# Nanobody design against a lysozyme inhibitor LprI-like protein

The target was the lysozyme inhibitor LprI-like N-terminal domain-containing protein from Algibacter mikhailovii.

Target sequence (possibly one domain of the protein): MCNSENLSMKLTFGLFFLLILNINSQNLSHELEIIEKENQECLDKGKFMFNCSVKYYQENDSLLNIVYNKIERNLNSEEKLKIRESQIEWLELRDKEFKKINSENTGFGNGLDDKMFKYQKKAEFVSERIKYLINEFLKALGE

Starting nanobody (numbered sequentially, not by an antibody scheme): QVQLQESGGGLVQPGGSLRLSCAASGTTSRFSAMGWYRQAPGKERELVASIFTPSYIKYAESVEGRFTISRDNVKNTLYLQMNSLKPEDTAMYYCRDMWYNSWGQGTQVTVSS

The predicted pose of the binder on its target:
Amino acid sequence: MCNSENLSMKLTFGLFFLLILNINSQNLSHELEIIEKENQECLDKGKFMFNCSVKYYQENDSLLNIVYNKIERNLNSEEKLKIRESQIEWLELRDKEFKKINSENTGFGNGLDDKMFKYQKKAEFVSERIKYLINEFLKALGE
Amino acid sequence: QVQLQESGGGLVQPGGSLRLSCAASGTTSRFSAMGWYRQAPGKERELVASIFTPSYIKYAESVEGRFTISRDNVKNTLYLQMNSLKPEDTAMYYCRDMWYNSWGQGTQVTVSS
Repeated sequence: MCNSENLSMKLTFGLFFLLILNINSQNLSHELEIIEKENQECLDKGKFMFNCSVKYYQENDSLLNIVYNKIERNLNSEEKLKIRESQIEWLELRDKEFKKINSENTGFGNGLDDKMFKYQKKAEFVSERIKYLINEFLKALGE
Repeated sequence: QVQLQESGGGLVQPGGSLRLSCAASGTTSRFSAMGWYRQAPGKERELVASIFTPSYIKYAESVEGRFTISRDNVKNTLYLQMNSLKPEDTAMYYCRDMWYNSWGQGTQVTVSS
């Protein structure tokens, strides 16, 4: 009686936590899709494309912080240490990638078109980290 | 990564026309900025035309009104229609994917009488 009821209750709680985490992952992925869609719509107007690109970068940078904090707050102490180390390592990779992007010859000169293109590349680099964190969070929970 | 292959170059008389093609294959990015560049002997490679979105196209001043860049997204092919060709347009023409910074091998355009 005790073992059977305890196992059923543990399985029920495990499935409930997995459902909650899946809902949060779907919501975070949806927010990223909205940011991507709005960026494309802004660029398609063909005006103020530098402003589109700065906004797109800022939104990805903000969402990364939101995603990281939501993941970290739901992890135990050992897992928190692992995600913090991963994030520090990624920040070093980001700094190298941003220096590389800044030094690229885009072919657009040194004006706003050049800066716009570089902001788009930086935003996509951050966006790929957001996607990775969402997927790793699900994988870390045994999905 | 994307692979690019240009075609459509050749010898043409002044005032003539050519249409260059650039077939793209392999992995393409969601963001597809592409351009045509040219390099005459002894000169640096220069931008001729670029397409960032269908609503944002740029031309070098020397070719504006004579050249038209376009893209067929179904065929993944970038085009350069070159009209009213001048001897000064003689160069090797290169296709570039600006996201991956990938170049084709080039196609020669020669304008002489």

All structures and binding outcomes described here were predicted by computation, and none was measured.

Trial 1. The mutation T53G removed the side chain of a binder CDR2 threonine that rested against target L43. The modelled interface deteriorated sharply, and the starting design was kept. The variant could not be placed reliably on the target. Glycine gives up the contact with L43 and makes the backbone more flexible, either of which may have unsettled the loop.

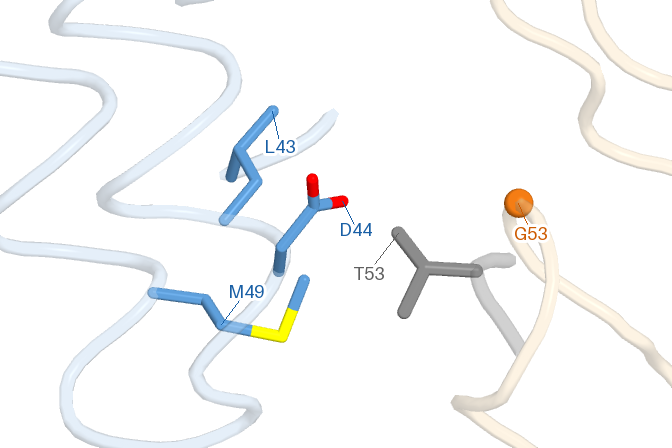
T53G laid onto the earlier design's pose near target L43, D44 and M49, with the old side chain in gray, the new residue in orange and target residues in blue. In every panel, a dashed line is a polar contact in that particular model; a bond that most other predictions lack is treated as absent in the text.

Trial 2. In CDR3, M98R put arginine in place of a methionine that touched target F108. The variant was a far poorer predicted binder than the starting design and was dropped. No dependable binding mode emerged. A charged group was probably costly to bury where a nonpolar side chain had met the target's aromatic ring.

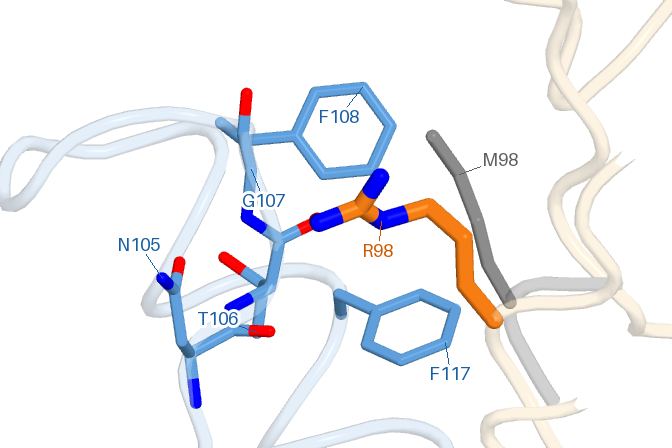
M98R beside target N105, T106, G107, F108 and F117.

Trial 3. M98F exchanged the same methionine, next to target F108, for phenylalanine. The modelled interface improved, and this became the best design so far. F98 lay against both F108 and F117 of the target, while binder F52 traded its contact with F117 for one with F108. The new ring likely filled the space between the two target phenylalanines better than methionine had.

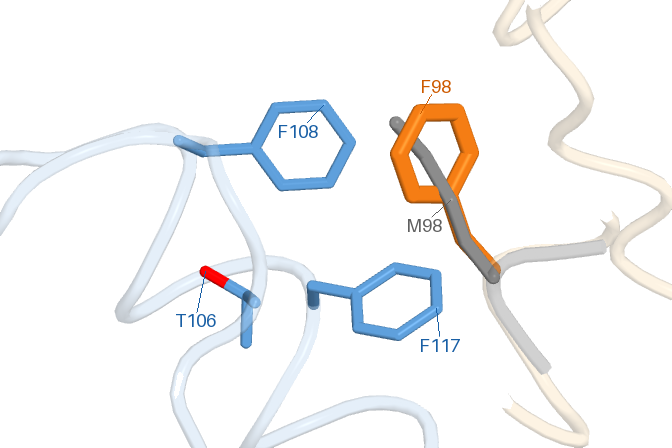
M98F beside target T106, F108 and F117.

Trial 4. W99Y changed a CDR3 tryptophan that lay across target F117, Q120, K121 and E124 and made a backbone hydrogen bond to K121. In the prediction it scored far below the best design so far, so W99 stayed. The tyrosine variant had no trustworthy pose. Although aromatic, a single ring may have been too small for the stretch of helix that tryptophan covered.

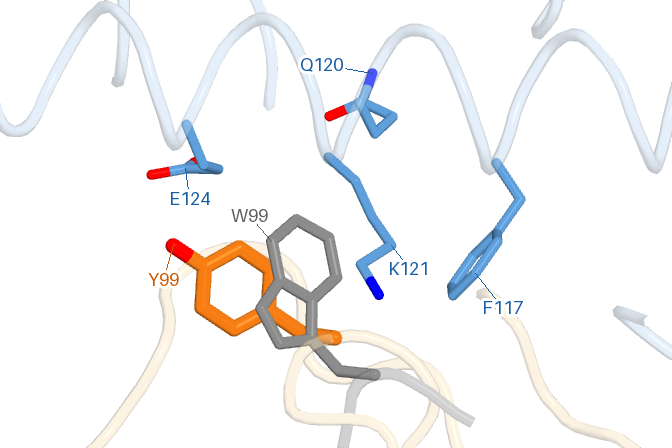
W99Y with target F117, Q120, K121 and E124.

Trial 5. S50Q lengthened a CDR2 serine that had no consistent contact with the target. The modelled interaction got stronger, and the mutation was carried forward with M98F. Q50 reached target F108, joining binder F52 and F98 around that ring. The gain probably came from glutamine being long enough to cover surface that serine left open.

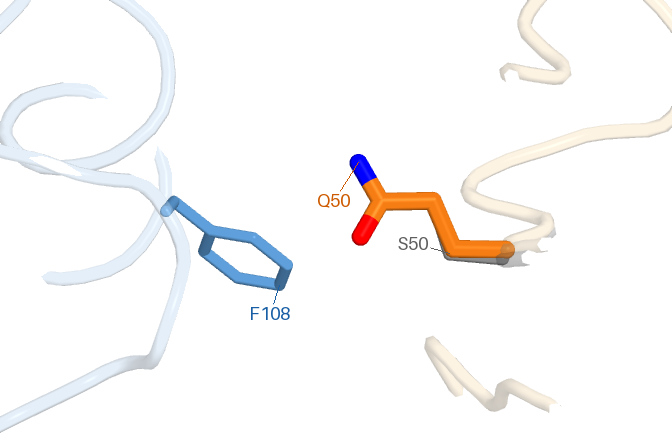
S50Q next to target F108.

Trial 6. W99N placed a small amide at the CDR3 position where tryptophan contacted target F117, Q120, K121 and E124. This was expected to hurt binding severely and was not kept. The prediction did not settle on a convincing complex. As with tyrosine, the likely cause was the loss of tryptophan's broad, flat surface.

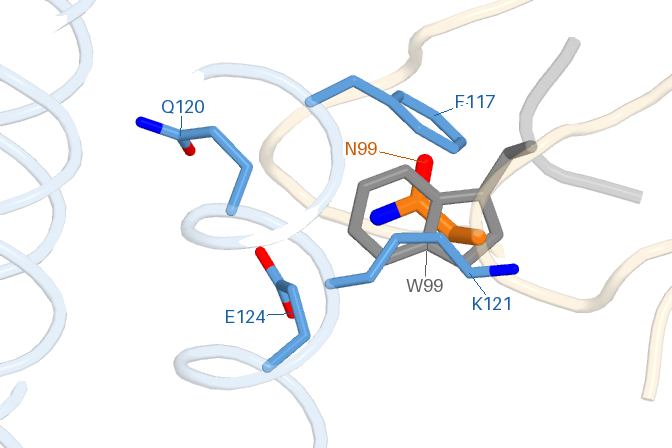
W99N with target F117, Q120, K121 and E124.

Trial 7. K58Y replaced a CDR2 lysine that formed a salt bridge with target D113. The result was a poorer predicted binder than the best design so far, and K58 was retained. Y58 made no lasting contact with the target. The mutation appears to have removed a favorable charge pairing and supplied nothing in return.

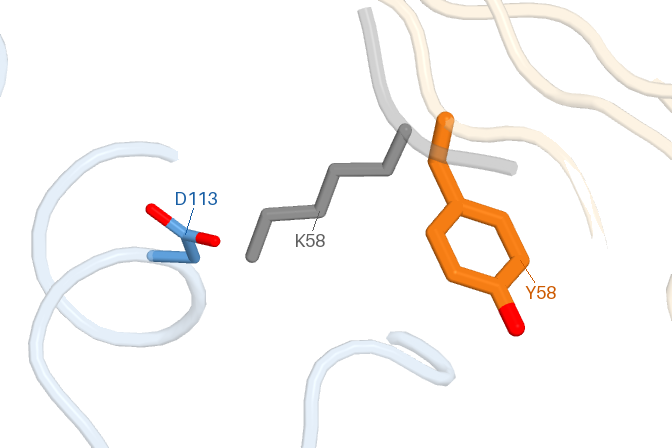
K58Y near target D113.

Trial 8. F98L substituted leucine for the CDR3 phenylalanine that touched target F108 and F117. The modelled interaction got much weaker, so F98 stayed. L98 still touched both rings, but contacts shifted around it. Binder F31 exchanged target F117 for E124, binder A33 met F117, and binder R96 gained a hydrogen bond to the backbone of target N105. In CDR2, F52 lost target D113 and T53 lost target D44. A branched side chain may have fitted the rings less well than a flat one and altered how the whole binder sat.

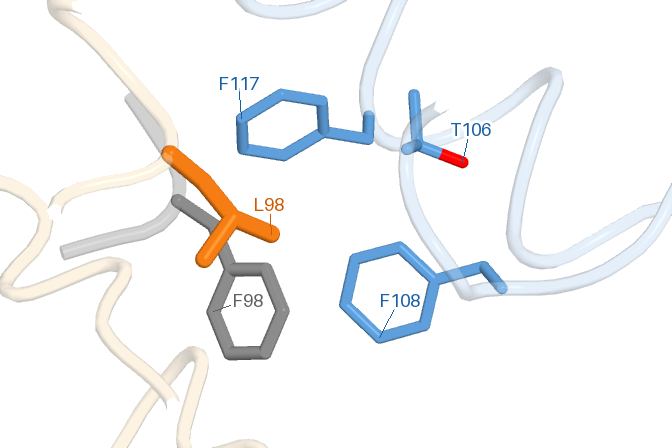
F98L beside target T106, F108 and F117.

Trial 9. T53I altered the CDR2 threonine, which by this stage touched target L43 and D44 and was hydrogen-bonded to the L43 backbone. The variant scored far below the best design so far in predicted binding and was discarded. Its position on the target was uncertain. Isoleucine is branched like threonine but is bulkier and has no hydroxyl. Together with T53G, this suggested that the site suits a small side chain able to form a hydrogen bond.

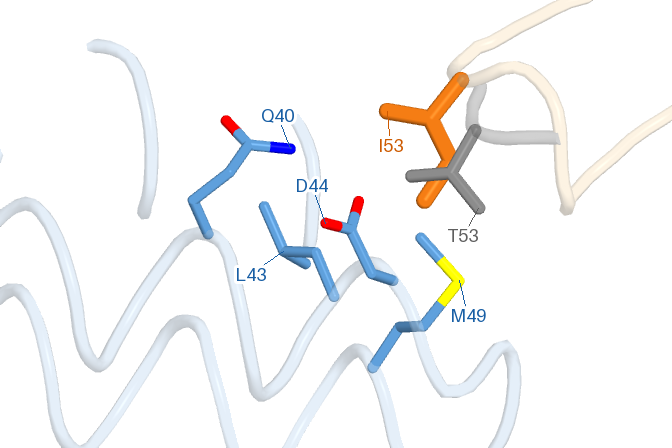
T53I among target Q40, L43, D44 and M49.

Trial 10. F98D introduced aspartate where the binder's phenylalanine met target F108 and F117. The modelled interface deteriorated greatly, and F98 was again retained. No reliable pose was found. A short, negatively charged side chain would cover little of either ring and would be costly to shield from water, consistent with the earlier result for arginine.

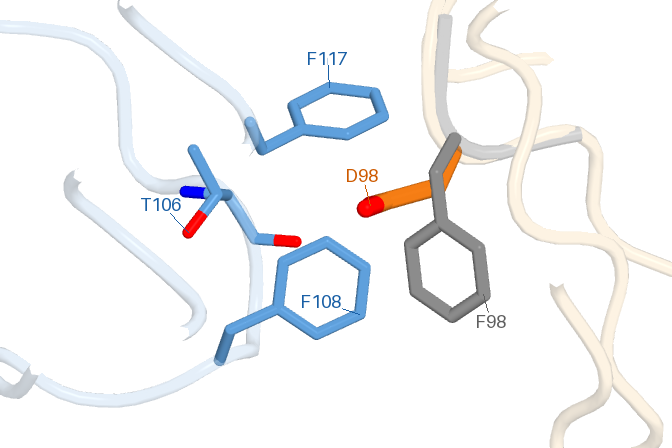
F98D laid onto the earlier design's pose, beside target T106, F108 and F117.

Trial 11. F52M swapped a CDR2 phenylalanine, then touching target F108, D113 and M116, for methionine. This was expected to help binding, and it joined S50Q and M98F in the best design so far. M52 kept the contacts with target F108 and D113 and touched M49 instead of M116. Binder F31 also came into contact with M49. The flexible methionine may have let neighboring nonpolar groups settle together more closely than the rigid ring allowed.

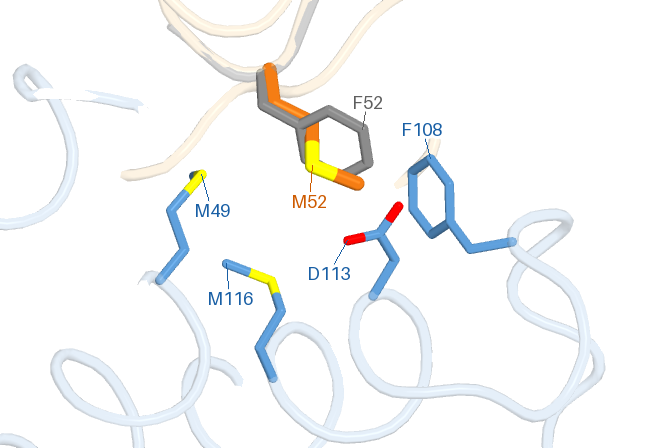
F52M among target M49, F108, D113 and M116.

Trial 12. R30K exchanged one positive residue for another in CDR1, where arginine lay against target E36 and E124 and formed salt bridges with both. Predicted binding was essentially unchanged, and the design kept R30. K30 retained only the bridge to E36 and sat near the like charge of target K131. These contacts looked less favorable and did not fully explain the tie, though pairing with E36 may have been enough.

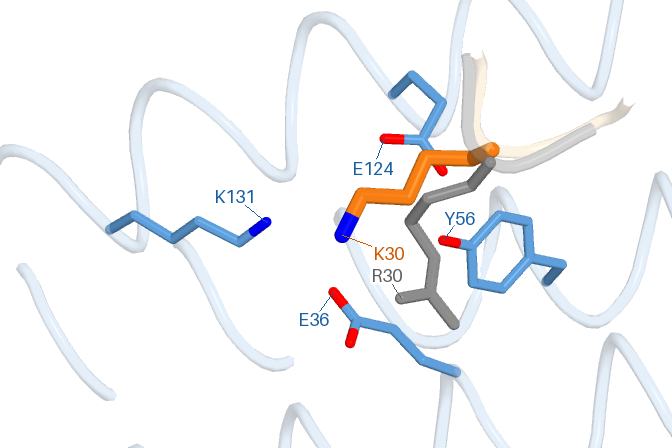
R30K with target E36, Y56, E124 and K131.

Trial 13. Y56Q replaced the binder's CDR2 tyrosine, which leaned on target M49 and D113 and was hydrogen-bonded to D113. The variant was a much poorer predicted binder and was set aside. Q56 still touched M49 and made a hydrogen bond to the backbone of target G46, but no longer engaged D113. Binder T53 shifted from target L43 to M49, and binder F31 lost M49. The new hydrogen bond apparently could not make up for the ring and its link to D113.

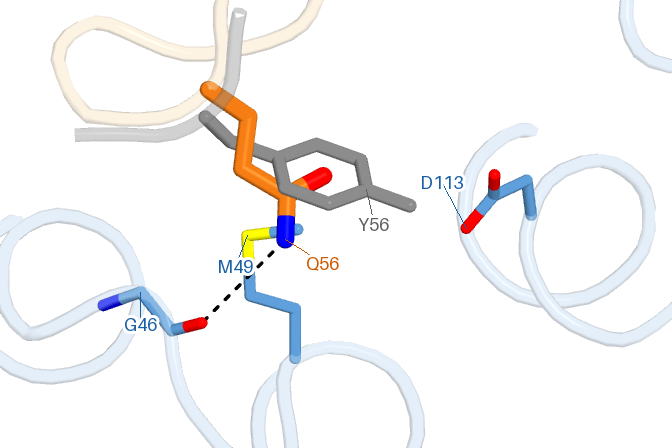
Binder Y56Q near target G46, M49 and D113.

Trial 14. S32N changed a CDR1 serine that had no stable contact with the target. The modelled interaction stayed about as strong as before, and the mutation was not adopted. N32 did not engage the target either, which probably explains why exchanging these small polar residues mattered so little.

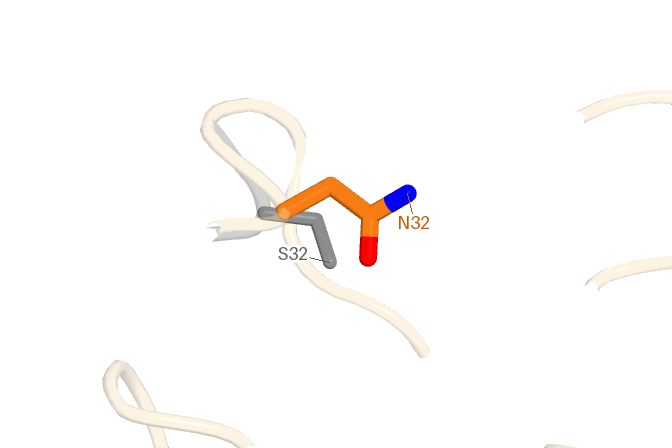
S32N, with no target residue close enough to be drawn.

Trial 15. Y56S put serine in place of the binder tyrosine that touched target M49 and D113 and was hydrogen-bonded to the latter. The modelled interface deteriorated markedly, so the tyrosine stayed. S56 touched only M49, and that target residue again gained contact with binder T53 while losing binder F31. A hydroxyl alone seemed insufficient, presumably because the ring was needed both for packing and for reaching D113.

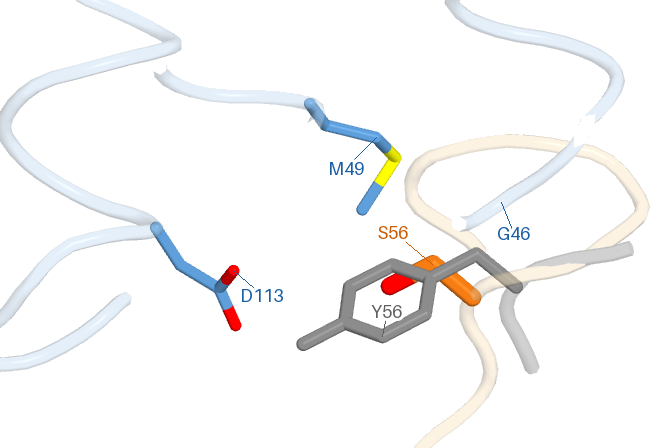
Binder Y56S near target G46, M49 and D113.

Trial 16. P54D introduced aspartate at a CDR2 proline that only grazed target D44. In the prediction it scored below the best design so far and was not carried forward. D54 formed no persistent contact with the target. Repulsion from D44 may have contributed, as may the loss of proline's restraint on the loop.

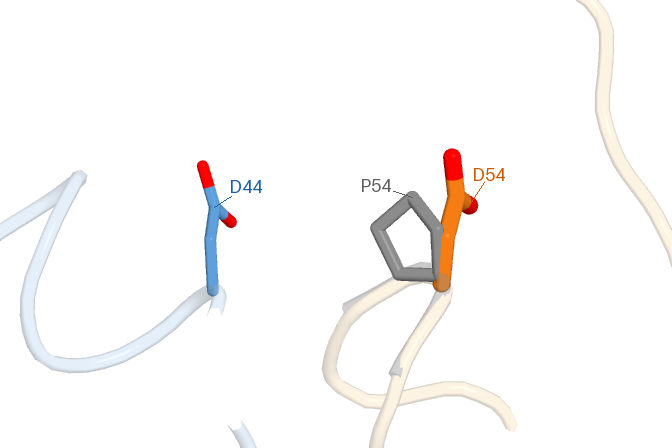
P54D near target D44.

Trial 17. R96S shortened a CDR3 arginine that by then made only glancing contact with target N105, T106 and G107. The modelled interaction got far weaker, and R96 was kept. S96 had no regular partner on the target, and binder F98 lost its contact with target F117. The arginine's own light contacts hardly explained so large a change, so it may have helped hold CDR3 in position.

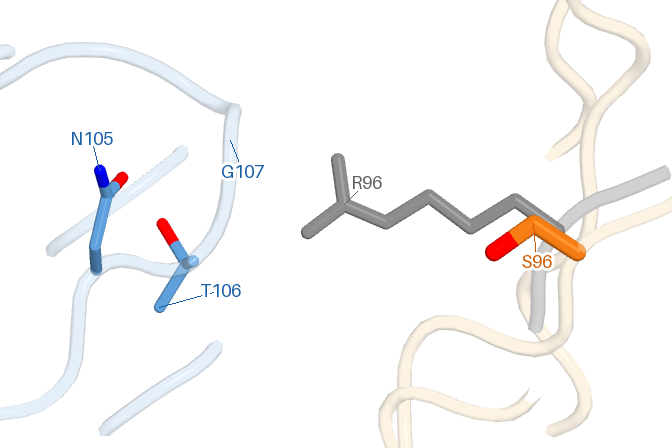
R96S beside target N105, T106 and G107.

Trial 18. F31Y added a hydroxyl to the CDR1 phenylalanine nestled among target L43, M49, M116, F117 and Q120. The mutation was expected to hurt binding greatly and was rejected. Y31 kept L43 and Q120 and formed a hydrogen bond to Q120, but lost M49, M116 and F117. Binder R96 gained a hydrogen bond to the backbone of target T106. The hydroxyl probably fitted poorly in this largely nonpolar pocket and displaced the ring, at a cost the new hydrogen bonds did not repay.

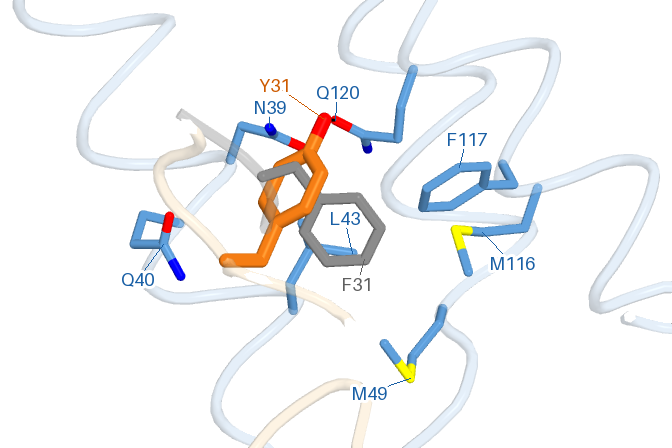
F31Y among target residues including L43, M49, M116, F117 and Q120.

The best design overall carried S50Q, F52M and M98F. It was a far better predicted binder than the starting nanobody, although its interface was modelled with only moderate confidence.

Final sequence: QVQLQESGGGLVQPGGSLRLSCAASGTTSRFSAMGWYRQAPGKERELVAQIMTPSYIKYAESVEGRFTISRDNVKNTLYLQMNSLKPEDTAMYYCRDFWYNSWGQGTQVTVSS

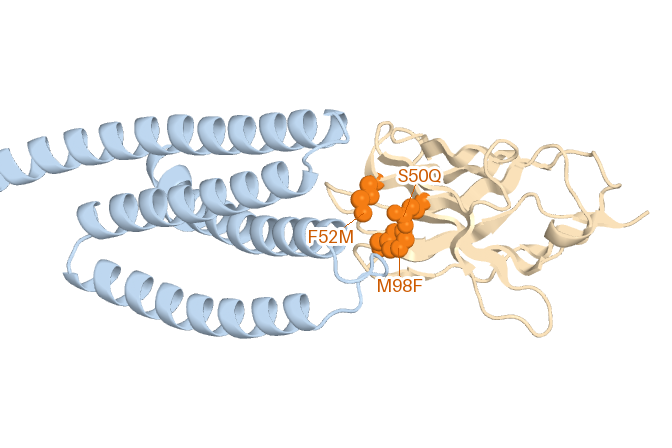
The whole final complex, with the target in pale blue, the binder in pale orange and the side chains that differ from the start as orange spheres.

Against this target, the predictions favored a binder that closely covered the nonpolar surface formed by target L43, M49, F108, M116 and F117. Binder F31, F98 and W99 carried much of that interface, and even related side chains were poor substitutes. Phenylalanine was preferred to tyrosine at 31 and to methionine or leucine at 98, while tryptophan was preferred to tyrosine at 99. In CDR2, the predictions favored glutamine at 50, long enough to reach target F108, and a flexible methionine over phenylalanine at 52.

Around this core, the predictions favored a small, hydroxyl-bearing threonine at binder position 53, against target L43 and D44, and a tyrosine at binder position 56, spanning target M49 and D113. Binder R96 and K58 were also worth keeping, although neither was among the steady contacts of the final model. Binder position 30, facing target E36, accepted either arginine or lysine, and position 32 accepted serine or asparagine.

The changes to avoid in the binder, according to the predictions, were a charge of either sign at 98, a hydroxyl on the ring at 31, smaller side chains at 56, 96 or 99, glycine or isoleucine at 53, and an aspartate at 54 near target D44. Where new hydrogen bonds came at the expense of aromatic packing, predicted binding fell.